Biochemist: The target is preprotein translocase subunit SecB: MNPKTNNKEVITMTIIGFNFKEIKVRKEEGVKGKINIKNNVIITDVKEQDLSLGDKSQSALKFVFEFSSKYDPDCGEITLVGDLLFMESSAKTKEILAGWKKSKNIPKDVMAGILNTVLTKCNIEALVLSQRVNLPPPIPLPSVKQDFKKEEKK

The starting binder is this nanobody: DVQLVESGGGLVQAGGSLRLSCAASGFTVSDYEMYWGRQAPGKGREWVSFINPGEGDTAYASSVKGRFTISRDNAKNTLYLQMNNLKPEDTALYYCAKAIKYGNTNVYDSWGQGTQVTVSS

Structural biologist: All structures and binding effects here are computed predictions, not experimental findings.

Biochemist: Should the binder swaps N104G and T105I be avoided as a pair? Asn104 hydrogen-bonds through its backbone to the target's Asn39 and touches its Pro140, while Thr105 nestles against target Asn39, Asn40, Val41 and Leu119.

Structural biologist: Yes, predicted binding drops, so the starting nanobody remains the working design. Gly104 makes no lasting contact, and Ile105 no longer touches target Val41. Glycine may loosen this loop, CDR3, or isoleucine may fit poorly.

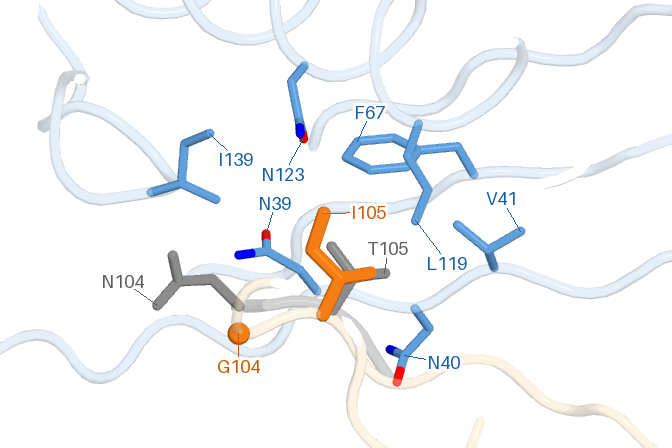
N104G and T105I near target Asn39, Asn40, Val41 and Leu119, with old side chains gray, new ones orange and target residues blue. These views use one predicted model apiece and draw its polar contacts as dashes; a bond that most other predictions lack is treated as absent in the text.

Biochemist: What do Y102D and D109S do to target engagement? In CDR3, Tyr102 hydrogen-bonds to the target's Asn116 and rests on its Leu119; Asp109 only grazes target Met111.

Structural biologist: Engagement is predicted to weaken, and the variant has no reliable placement on the target. Trading an aromatic ring for a charge beside a leucine could be costly, though D109S may contribute.

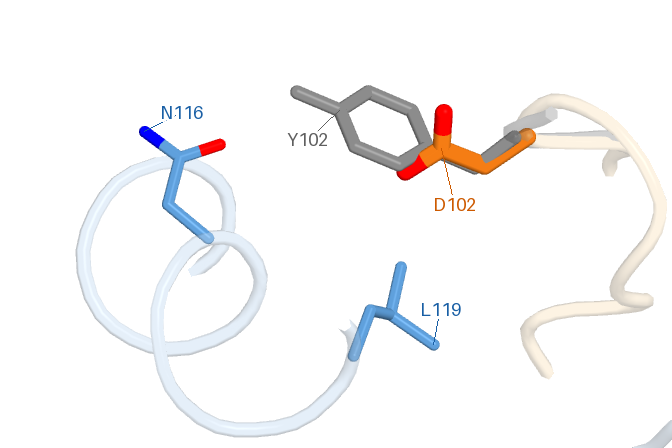
Y102D beside target Asn116 and Leu119.

Biochemist: Is a variant with T105Y and D109Y likely to gain or lose affinity? Thr105 sits between the target's Asn39–Val41 strand and its helical Leu119, while Asp109 hardly reaches the target.

Structural biologist: It is predicted to lose affinity. No convincing bound arrangement emerges. Tyrosine may be too bulky for threonine's niche, but the swaps are not separated.

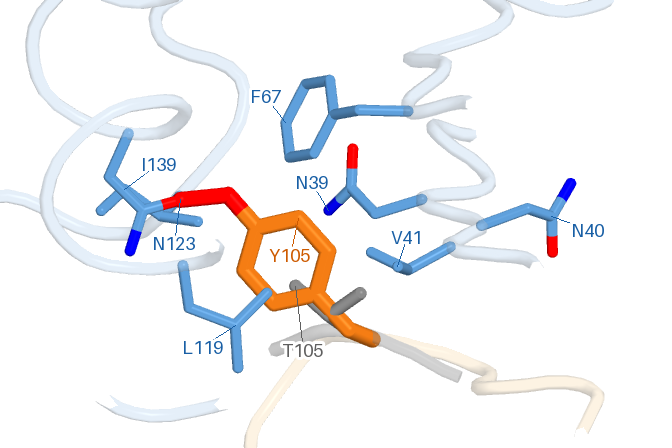
T105Y among target Asn39, Val41, Phe67 and Leu119.

Biochemist: Should N52S be avoided? Asn52, in the binder's CDR2, has no consistent target contact.

Structural biologist: Not necessarily; it is predicted to be about neutral. Ser52 makes no lasting contact either, which probably explains the indifference. The working design stays unchanged.

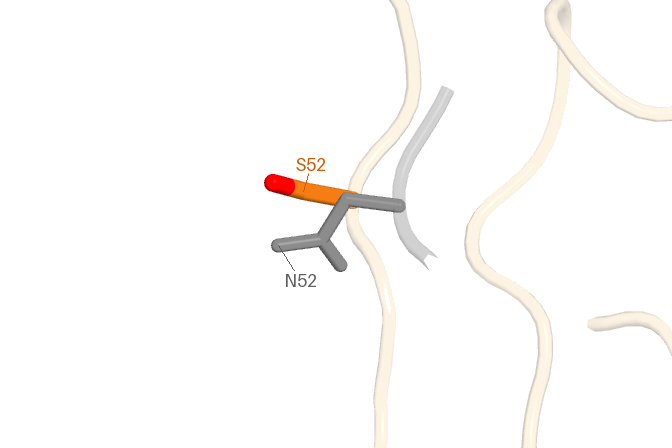
N52S, with no target residue close enough to draw.

Biochemist: Predict the consequence of combining N52S with Y108L. Tyr108, in CDR3, lies against target Asn40 and Ile42 and hydrogen-bonds, backbone to backbone, with target Val41.

Structural biologist: Stronger engagement is predicted, and both swaps enter the working design. Leu108 keeps those contacts, Ser52 still makes none, and binder Asn106 gains a hydrogen bond to the backbone of target Asn39. Since N52S alone is neutral, Y108L probably supplies the gain. A smaller aliphatic side chain may settle more comfortably against target Ile42.

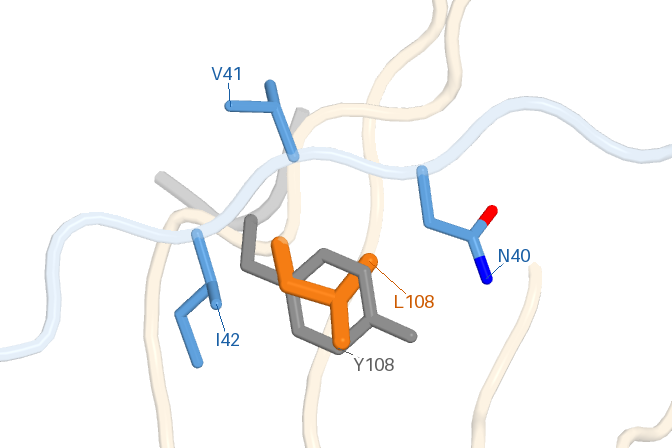
Y108L beside target Asn40, Val41 and Ile42.

Biochemist: Assess N104T with L108K: affinity gained or lost? Asn104 meets target Asn39 and Pro140, and Leu108 leans on target Asn40 and Ile42.

Structural biologist: A large loss is predicted. Thr104 keeps its contacts and adds a hydrogen bond to target Asn39, but Lys108 lets go of target Asn40. Binder Tyr35 and Trp47 also lose target Lys38 and Lys70, respectively. I suspect the charge beside the target's hydrophobic Ile42, without being able to clear N104T.

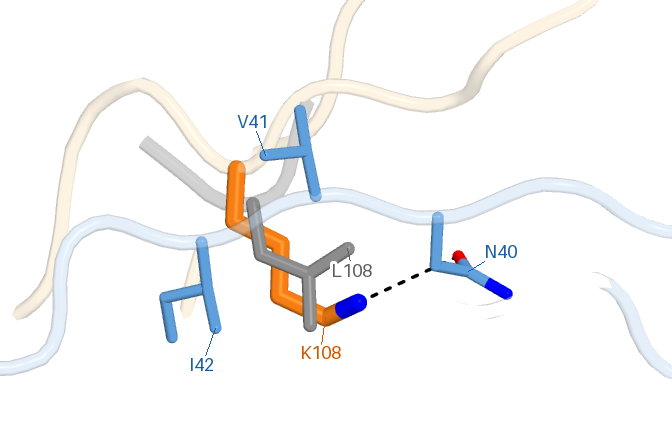
L108K beside target Asn40, Val41 and Ile42.

Biochemist: Should Y35F with L108N be avoided? Tyr35, in CDR1, touches and hydrogen-bonds to target Lys38 and Asn40; Leu108 covers target Asn40 and Ile42.

Structural biologist: Yes, modelled binding drops. The binder shifts, with Phe35 and Asn108 both touching target Ile42 and neither touching target Asn40. Phenylalanine lacks tyrosine's hydrogen-bonding hydroxyl, and asparagine is a polar partner for isoleucine, so either could hurt.

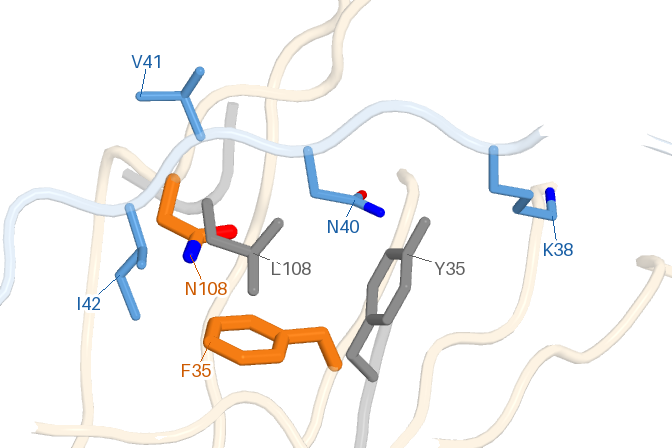
Y35F and L108N near target Lys38, Asn40 and Ile42.

Biochemist: What does E33W mean for engagement? Glu33, in CDR1, forms a salt bridge with target Lys38.

Structural biologist: Engagement is expected to be much weaker. Trp33 finds no stable partner, binder Tyr35 loses target Lys38, and binder Asn106 loses its added bond to target Asn39. This lone swap suggests that pairing the lysine with a negative charge anchors the surrounding contacts.

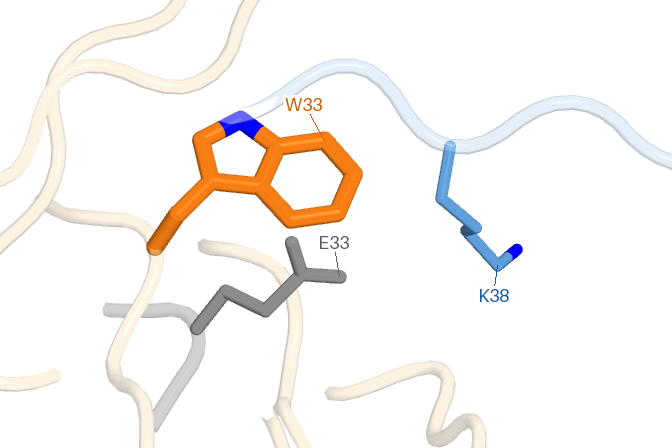
E33W beside target Lys38.

Biochemist: Does T105V with N106L gain or lose affinity? Thr105 fills the niche by target Val41 and Leu119. Asn106 pairs its backbone with target Asn39 and Val41, with further hydrogen bonds to target Asn39 and Asn40.

Structural biologist: It is expected to lose affinity. Val105 keeps threonine's contacts and also reaches target Phe67. Leu106 preserves the backbone pairing but gives up the further hydrogen bonds. Both swaps remove polar groups beside the target's asparagines, and either removal could explain the decline.

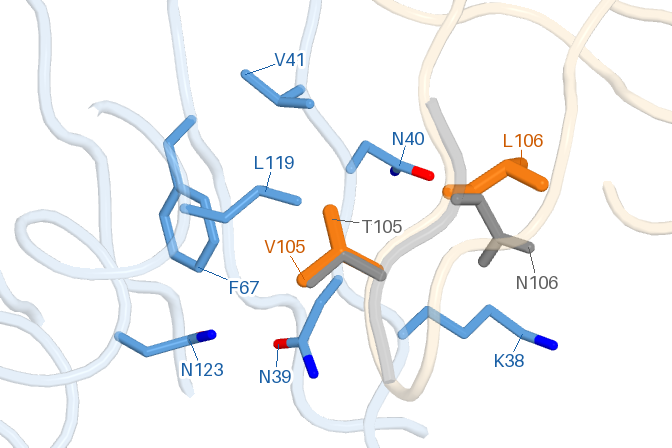
T105V and N106L near target Asn39, Asn40, Val41 and Phe67.

Biochemist: Should A99M with V107I be avoided? In CDR3, Ala99 has no regular target contact, while Val107 sits against target Val41 and Leu115.

Structural biologist: Yes, computed binding falls. Ile107 touches the same residues and Met99 gains no partner, so their own contacts don't explain it. Binder Tyr35 loses its bonds to target Lys38 and Asn40, perhaps an indirect effect of added bulk.

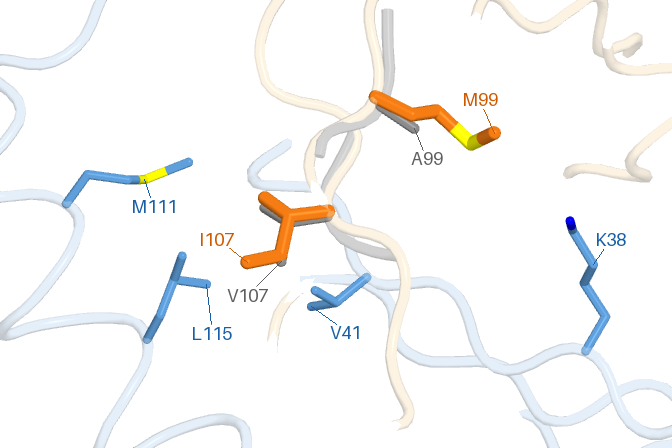
A99M and V107I near target Lys38, Val41, Met111 and Leu115.

Biochemist: Predict the consequence of N106D with L108P. Asn106 hydrogen-bonds along target Asn39 to Val41; Leu108 bonds to the backbone of target Val41 and touches its neighbors Asn40 and Ile42.

Structural biologist: Engagement is predicted to strengthen, and both swaps join N52S in the working design. Asp106 retains only the backbone pairing. Pro108 touches target Ile42 but, lacking an amide hydrogen, loses its backbone bond. The binder repositions: its Tyr35 leaves target Lys38 for Ile42, and its framework Arg45 gains hydrogen bonds to the backbone of target Ile43 and Thr44. This new seating may outweigh the lost bonds, though neither swap can take sole credit.

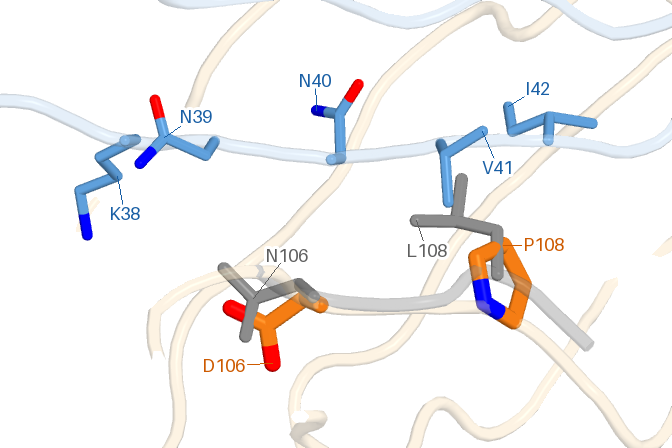
N106D and L108P along target Lys38 to Ile42.

Biochemist: Is affinity likely to rise or fall with Y35R and N104R? Tyr35 now rests on target Ile42, and Asn104 still meets target Asn39 and Pro140.

Structural biologist: It is predicted to fall sharply. Arg35 hydrogen-bonds to target Asn40 but brings positive charge close to target Lys38. Arg104 stays on target Pro140 while losing the backbone bond to target Asn39. Repulsion and a less secure loop may both contribute.

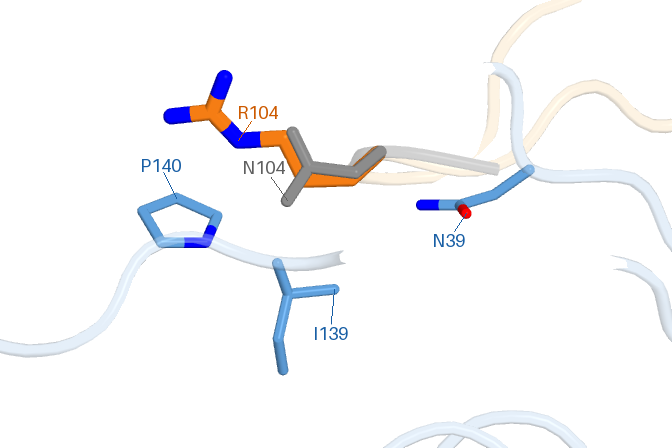
N104R near target Asn39, Ile139 and Pro140.

Biochemist: Should T105A be avoided? Thr105 remains tucked against target Asn39, Asn40, Val41 and Leu119.

Structural biologist: Yes, predicted binding drops steeply, and the binder cannot be placed with any certainty. Here position 105 changes alone. Alanine lacks threonine's hydroxyl and branched shape, which probably help seat the loop.

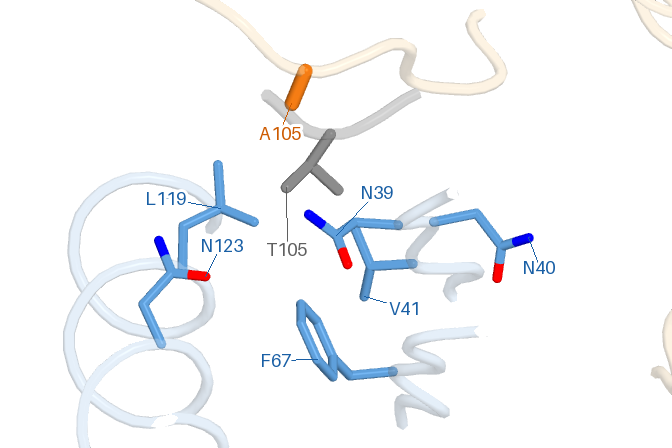
T105A, overlaid on the working design's pose, near target Asn39, Asn40, Val41 and Leu119.

Biochemist: How do G56D and V107L affect engagement? Gly56, in CDR2, has no persistent target contact; Val107 lies against target Val41 and Leu115.

Structural biologist: Far weaker engagement is expected, with no dependable complex to inspect. Leucine may be too large for valine's place, or losing glycine may strain CDR2.

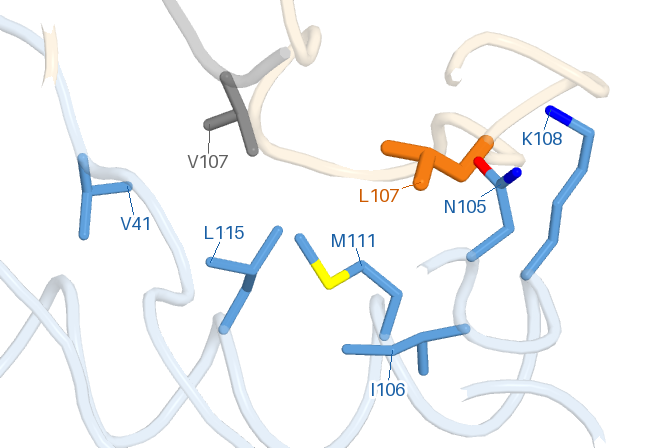
V107L, overlaid on the working design's pose, near target Val41, Met111 and Leu115.

Biochemist: Assess T105Y with D106N for a gain or loss of affinity. Thr105 occupies its niche by target Leu119, and Asp106 pairs with the backbone of target Asn39 and Val41.

Structural biologist: A large loss is predicted, and the binding geometry is unresolved. Asparagine at 106 supports a defined interface in earlier designs, whereas neither Tyr105 variant has one. Crowding by the ring is thus the likelier cause, although the reversal may add to it.

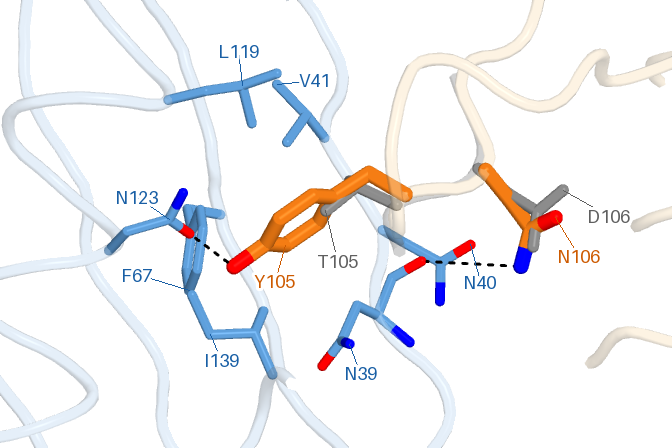
T105Y and D106N near target Asn39, Asn40, Val41 and Leu119.

Biochemist: Should Y35N with S52R be avoided? Tyr35 touches target Ile42, and Ser52 now hydrogen-bonds to target Lys38.

Structural biologist: Yes, modelled binding drops greatly. Asn35 has no lasting partner, Arg52 merely brushes target Lys38, and binder Trp47 and Pro108 come off target Ile42. Removing the ring may undo that hydrophobic cluster, while arginine is probably a poor neighbor for lysine.

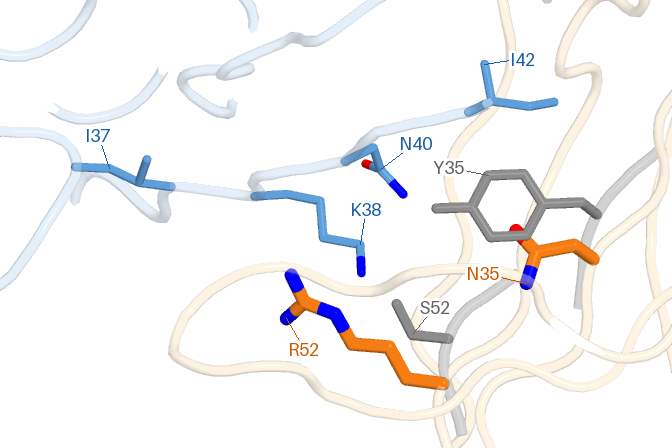
Y35N and S52R near target Lys38, Asn40 and Ile42.

Biochemist: Predict the consequence of P108I. Pro108 rests against target Ile42.

Structural biologist: Stronger engagement is predicted, and the swap enters the working design. Ile108 keeps that contact and restores the backbone hydrogen bond with target Val41. The binder shifts again: its Arg45 trades backbone bonds for a salt bridge with target Glu66, and its Tyr35 and Trp47 engage target Asn40. Isoleucine probably helps by combining a hydrophobic side chain with the amide hydrogen that proline lacks.

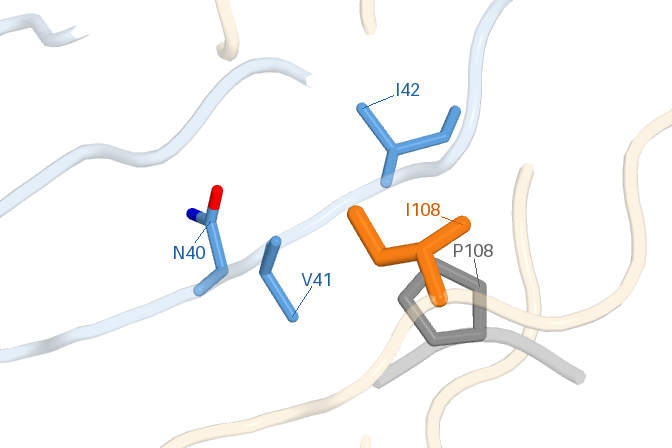
P108I beside target Asn40, Val41 and Ile42.

Biochemist: Which design is best overall?

Structural biologist: This last one, which carries N52S, N106D and Y108I relative to the start. It is predicted to bind far better than the starting nanobody, with a confidently modelled interface. Its sequence is: DVQLVESGGGLVQAGGSLRLSCAASGFTVSDYEMYWGRQAPGKGREWVSFISPGEGDTAYASSVKGRFTISRDNAKNTLYLQMNNLKPEDTALYYCAKAIKYGNTDVIDSWGQGTQVTVSS

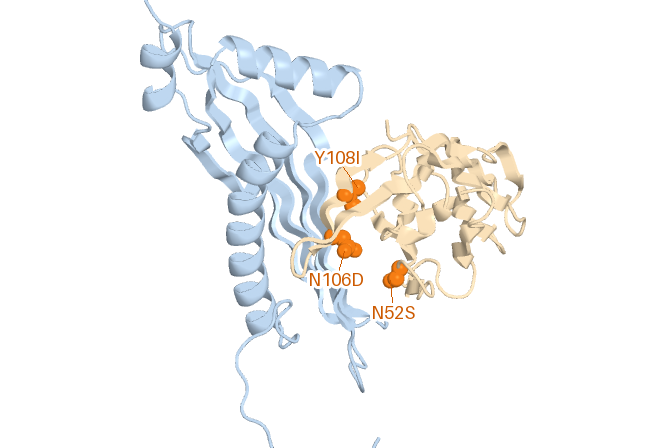
The whole final complex, with the target pale blue, the binder pale orange and side chains that differ from the start as orange spheres.

Biochemist: What does this target want from a binder?

Structural biologist: The predictions favor a CDR3 running along the target's Asn39–Ile42 strand, held by backbone hydrogen bonds from binder positions 104, 106 and 108. At 108 they favor an aliphatic side chain against target Ile42, with isoleucine in the best design. They also favor the compact, polar Thr105 beside target Leu119 and the acidic Glu33 opposite target Lys38, each supported by a lone swap.

Paired swaps give softer support for the binder's Asn104, its small hydrophobic Val107, its aromatic Tyr35 and Tyr102, and its Asp106, which ends up in a salt bridge with target Lys38 too. Framework Arg45, Trp47 and Trp111 extend the interface, though no variant tests them.

The predictions argue against replacing binder Glu33 or shrinking Thr105. More tentatively, they disfavor extra bulk at binder positions 105 and 107, polar or charged side chains at 108, and new positive charges near target Lys38.